Side-chain recognition between a minibinder and a BrnT family toxin

The target is a BrnT family toxin from the Microgenomates group.

Target sequence: MVDDIVVDVLIVESDRPEHIAKHKITIDEVIQVIENDYVYIEGRGKRWLLIGKTKKGRFLTVIIGERREKNTYGLITSRPARRDERAFYKEFTIKVGGEENDQDKKN

Starting binder sequence: GSDYLPVYVRRKGRKKPEAEQFKMPAELLDKFDWSLLSPESQSDEELEEALEELDEAMREIFKALRKQLQ

Structure prediction before any mutation:
Amino acid sequence: MVDDIVVDVLIVESDRPEHIAKHKITIDEVIQVIENDYVYIEGRGKRWLLIGKTKKGRFLTVIIGERREKNTYGLITSRPARRDERAFYKEFTIKVGGEENDQDKKN
Amino acid sequence: GSDYLPVYVRRKGRKKPEAEQFKMPAELLDKFDWSLLSPESQSDEELEEALEELDEAMREIFKALRKQLQ
Repeated sequence: MVDDIVVDVLIVESDRPEHIAKHKITIDEVIQVIENDYVYIEGRGKRWLLIGKTKKGRFLTVIIGERREKNTYGLITSRPARRDERAFYKEFTIKVGGEENDQDKKN
Repeated sequence: GSDYLPVYVRRKGRKKPEAEQFKMPAELLDKFDWSLLSPESQSDEELEEALEELDEAMREIFKALRKQLQ
């Protein structure tokens, strides 16, 4: 069981920016997700699936893999977060003052 | 050898983001072949196929994670 992941370095191979651009995602958006609060799931084989937000509030799912260097990960891919992934993030992030996000009327 | 450069290095003194890990039941881990998501170069076609399979698995994964939280 891994305690917490720490992403100190993100390595992006030269073909990755084009891969995620097909999903309309930039490397800057991926970095924004990593720099903010996120929820994450450990997969098999040192893969990790992160769900988080960009500065503009866009939700992304980011998939990274462990590298040999300490706290170093490689970008595998990213896509827009699914609706259930966004709901999951909202239920599990540690936040204070949660009523101010969006006013929830009976719309 | 791949040609790549680090595109992100956490700045000195920057606070670590808060992150919440969720344990995935082993049965759900095995519904998806994680080797399809290679940390090294993949073709666009291979990656899109892997993502389609991941999307199918994620529906069951989040159903199980919501149960874990009840």

All structures here are predicted, and every statement about binding is computed from their interfaces rather than measured.

1. According to the prediction, the S35E candidate binds about as well as its parent, the starting design. The binder's loop serine only grazes target R47, whereas glutamate forms a salt bridge with it. The cost of taking two charges out of water may offset their attraction. The substitution is not kept.

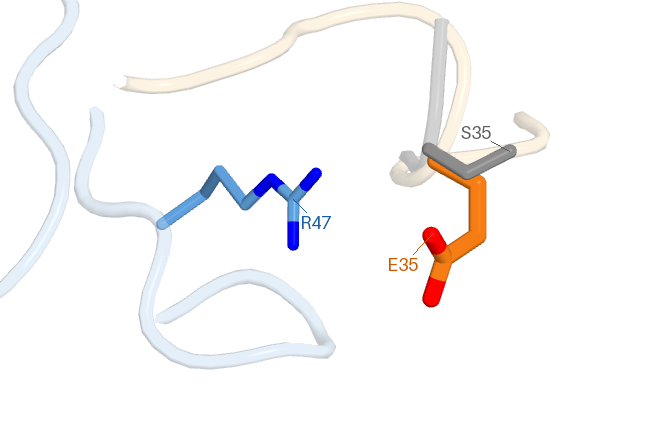
S35E beside target R47, with the old side chain in gray, the new one in orange and the target in blue. Only one of the repeated predictions is pictured each time, with dashes for its possible hydrogen bonds; a bond that most other predictions lack is treated as absent in the text.

2. Modelled binding after V7W, in the binder's first strand, moves neither up nor down. Valine packs against target V12 and I27 and shares a backbone hydrogen bond with L10; tryptophan merely brushes target L10, I11 and I31. New contacts from binder R10 and E18 may compensate. Valine stays.

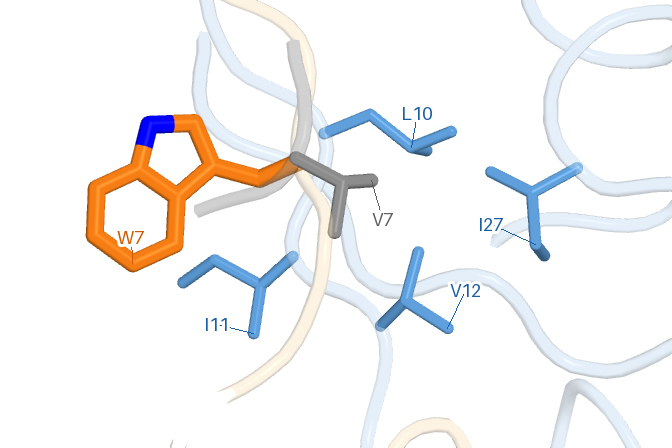
V7W with target L10, I11, V12 and I27.

3. P39I is flagged as possibly neutral for predicted affinity. Isoleucine preserves this loop position's backbone hydrogen bond to target R67 and adds packing against R47 and G65, while binder F62 loses touch with target I41. The extra nonpolar contact brings no evident net benefit, and proline remains.

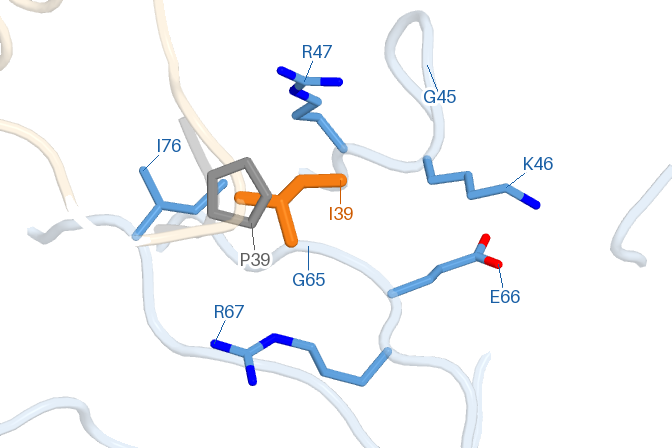
P39I among target G45, K46, R47, G65, E66, R67 and I76.

4. The K12R candidate is predicted to bind much like the parent. Neither residue makes a lasting contact with the target from this loop, and the positive charge is conserved, which plausibly explains the indifference. The parent stands.

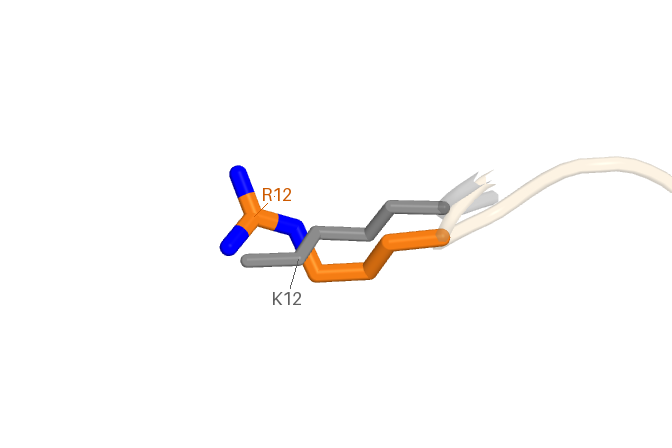
K12R, with no target residue near enough to draw.

5. With L29Y, in the first helix, computed binding holds level. Tyrosine lies against target G43 and R44 just as leucine does, so the aromatic ring finds no new partner. Contacts elsewhere are both gained and lost, and the substitution is set aside.

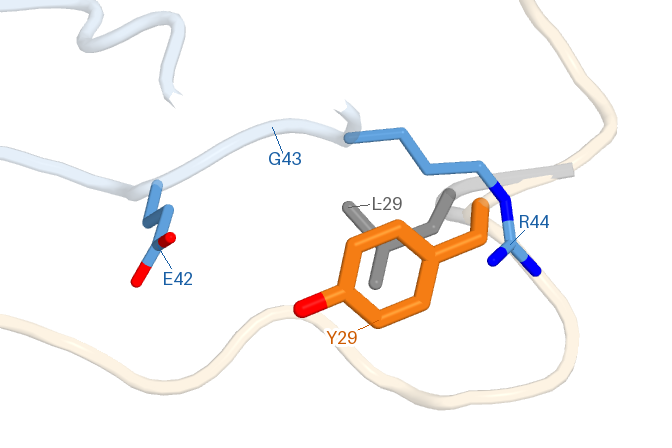
L29Y with target E42, G43 and R44.

6. E48D, in the second helix, registers as possibly having no effect on predicted affinity. The shorter acid gives up packing against target H23 but still hydrogen-bonds to it, suggesting that either reach serves for this polar contact. Glutamate is retained.

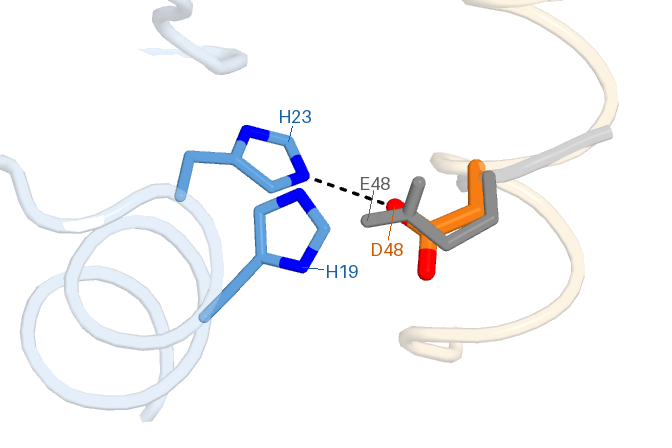
E48D with target H19 and H23.

7. According to the prediction, the E20F candidate binds far better than the parent. Glutamate in the second strand scarcely reaches target Y40 and F92; phenylalanine packs against F92 and V96, a nonpolar patch that should suit a ring better than a charge. The pose also shifts: binder V7 settles on target F88 and F92, and binder L5 replaces binder M24 against target I41. The gain may therefore owe as much to rearrangement as to the ring itself. This candidate becomes the parent.

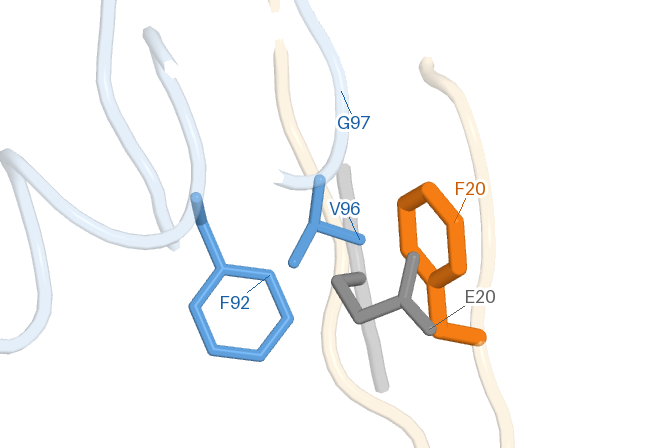
E20F with target F92, V96 and G97, the old binder laid onto the new pose.

8. Modelled binding after D55W, in the second helix, falls steeply. Aspartate forms salt bridges with target R79 and R82. Tryptophan packs against target L49, T61, I63, R82 and E85 and hydrogen-bonds to E85, yet this broader contact apparently cannot replace a negative charge beside the arginines. Aspartate stays.

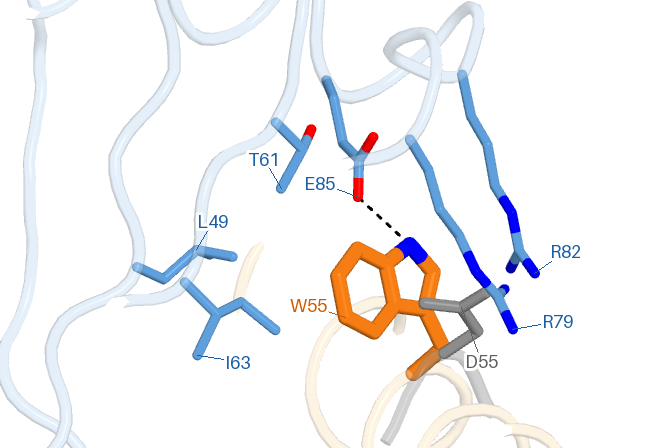
D55W among target L49, T61, I63, R79, R82 and E85.

9. Q42M is flagged for a possible large loss of predicted affinity. With glutamine, this loop position makes a backbone hydrogen bond to target D15; with methionine it has no stable contact. Binder P39 also parts from target G65 and R67, so the polar side chain may help set the shape of the whole loop. The parent is unchanged.

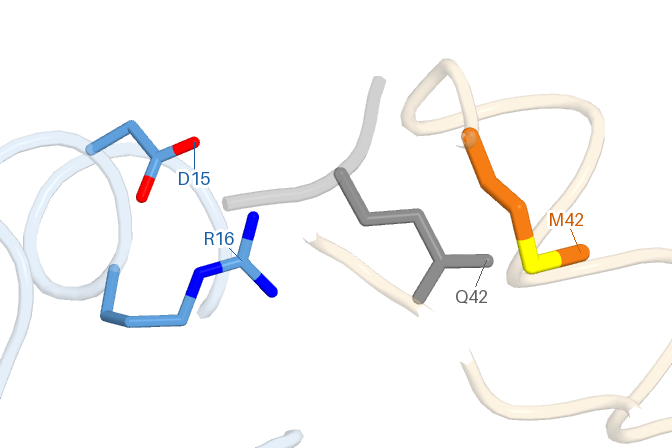
Q42M with target D15 and R16.

10. The V7M candidate is predicted to bind far worse than the parent. Valine rests on target F88 and F92, but methionine meets target V9 in a shifted pose, and binder Y8 switches its backbone pairing from target Y40 to L10. A compact, branched residue seems to help hold the first strand in the parent's arrangement. The neutral V7W belongs to the earlier pose and does not test this idea. Valine is kept.

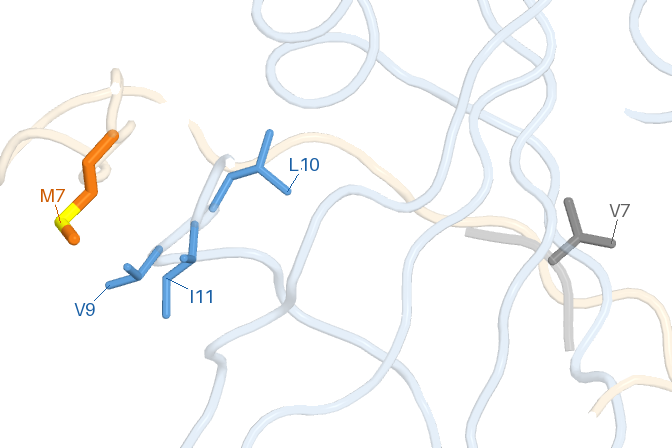
V7M with target V9, L10 and I11, the old binder laid onto the new pose.

11. After S41P, computed binding drops sharply. Serine lightly touches target E13, D15 and R16, and proline the latter two, so direct contacts explain little. Proline restricts the backbone and removes its amide hydrogen, which may distort the loop; binder P39 again loses target G65 and R67. Serine remains.

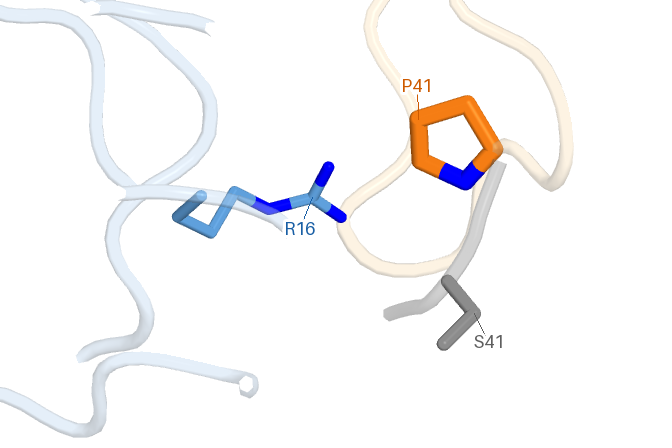
S41P with target R16, the old binder laid onto the new pose.

12. K16E is marked as possibly neutral for predicted affinity. Lysine makes only glancing contact with target D4, and glutamate places a like charge near it. Repulsion may be weak because a loop at the fringe of the interface can yield. The substitution is not carried forward.

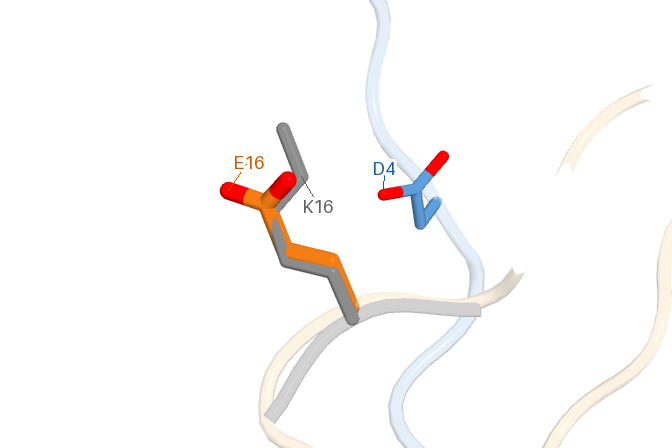
K16E beside target D4.

13. The prediction has the W34Q candidate binding worse than the parent. The loop tryptophan lies against target G43, R44 and R47, whereas glutamine finds no steady partner, and binder L37 and P39 lose contacts too. A broad ring probably suits the exposed glycine backbone and long arginine side chains better than a flexible amide does. Tryptophan stays.

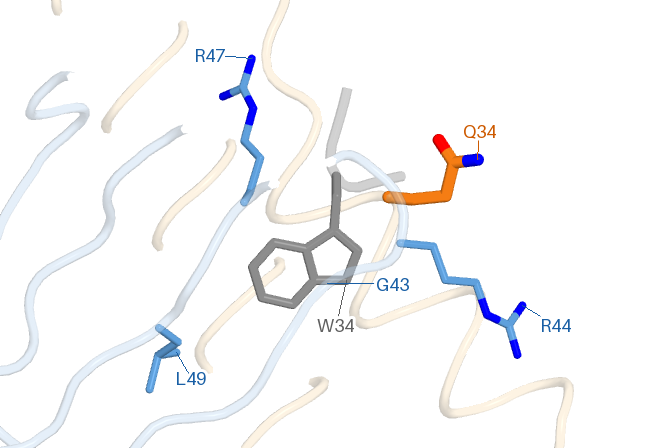
W34Q with target G43, R44, R47 and L49.

14. Modelled binding after D55Q moves far downward. Glutamine packs against and hydrogen-bonds to target R82, but the salt bridges to R79 and R82 are gone. Since both a polar amide and a bulky aromatic fare badly here, the missing charge is the likeliest common cause. Aspartate is again retained.

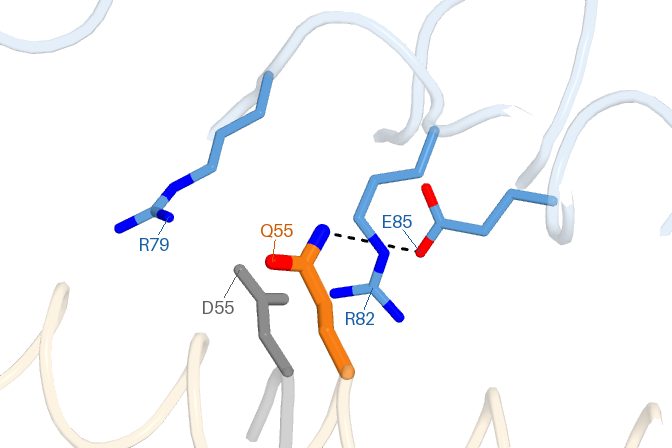
D55Q with target R79, R82 and E85.

15. P6N, in the first strand, is flagged for a possible gain in predicted affinity. Both residues only skim target Y40, I41 and E42, so local contacts do not account for it. Elsewhere, binder D3 gains a salt bridge to target R44, binder D44 a hydrogen bond to target H19, and binder L47 packing against target T77. Releasing the proline's constraint may let the binder seat more comfortably. This candidate, which also carries E20F, becomes the parent.

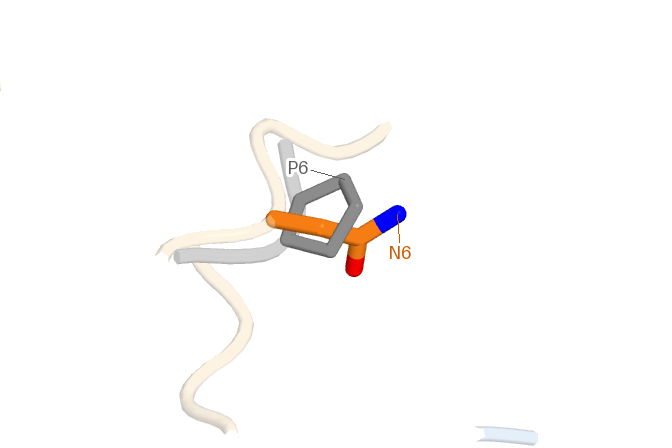
P6N, with no target residue near enough to draw.

16. Made on the new parent, S35E is predicted to leave binding about the same. This time glutamate, like serine, only brushes target R47. With or without a salt bridge, an acid at this loop position seems to add little, and serine is kept.

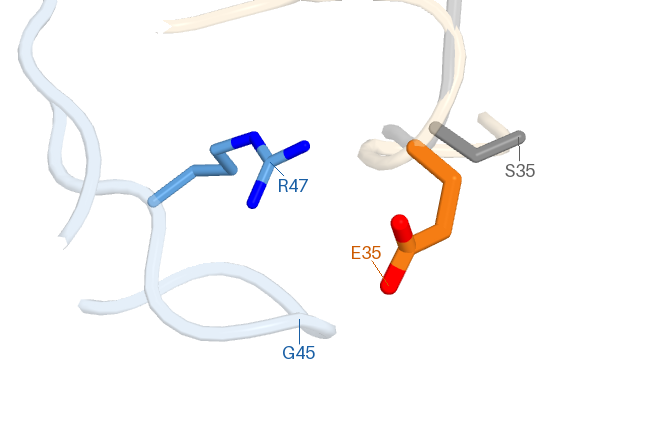
S35E with target G45 and R47.

17. When Q42M is made on this parent, computed binding falls a long way. Backbone hydrogen bonds to target D15 and R16 vanish, and methionine makes no lasting contact in return. Binder P39 releases target G65 and R67 as before, supporting the inference that the loop depends on its glutamine. The parent stands.

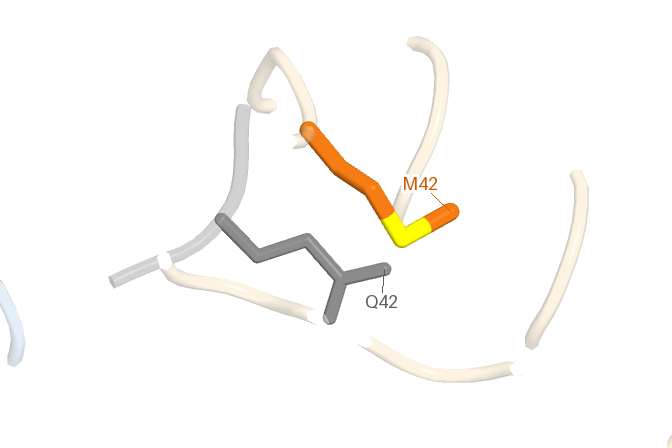
Q42M, the old binder laid onto the new pose, with no target residue near enough to draw.

18. F62I, in the second helix, is flagged for a possible loss of predicted affinity. Phenylalanine packs against target E85 and F88; isoleucine keeps both and adds D84, while binder R66 gains a salt bridge to target E91. These contacts do not explain the loss, although the pairing of two aromatic rings may matter, and isoleucine's branching may fit the helix less well. Phenylalanine stays.

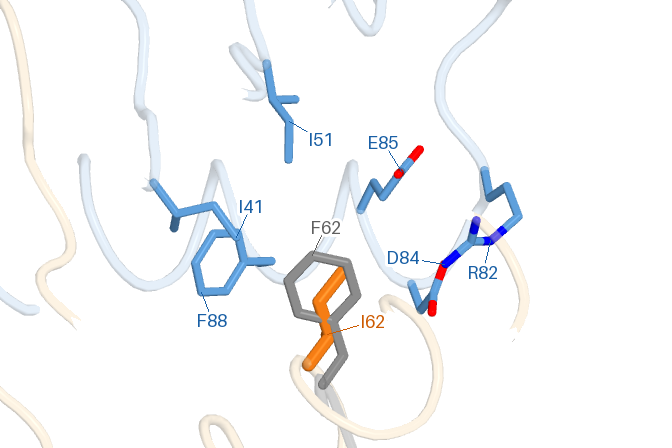
F62I among target I41, I51, R82, D84, E85 and F88.

The best design overall is candidate 15, which carries P6N and E20F. It has a confidently modelled interface and is predicted to bind far better than the starting design.

Final binder sequence: GSDYLNVYVRRKGRKKPEAFQFKMPAELLDKFDWSLLSPESQSDEELEEALEELDEAMREIFKALRKQLQ

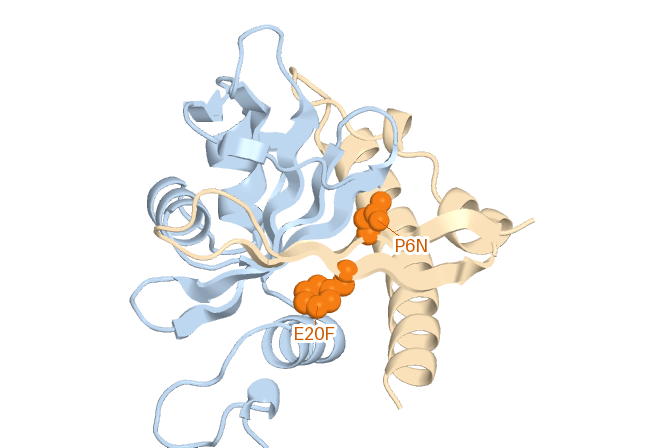
The final complex, with the target in pale blue, the binder in pale orange and the side chains changed by P6N and E20F as orange spheres.

The predictions favor a binder that covers target F88 and F92 with nonpolar side chains. Phenylalanine at binder positions 20 and 62 and a compact valine at 7 serve this patch, alongside binder V9, F22, L65 and L69. In the preferred pose, binder Y8 and R10 pair through their backbones with target Y40 and Y38, and asparagine is favored over proline at position 6 of that strand.

The target's arginines call for two kinds of partner: a negative charge at binder position 55 for target R79 and R82, and a broad aromatic at binder position 34 for the surface formed by target G43, R44 and R47. The binder loop does best with S41 and Q42, which appear to help it reach target D15, R16, G65 and R67.

The changes to avoid, on these predictions, are removing the charge at binder position 55, giving up the rings at 20, 34 or 62, and placing methionine at 7 or 42 or proline at 41. The charge substitutions at peripheral positions 16 and 35 make little difference, and touching more of the target does not by itself promise stronger predicted binding.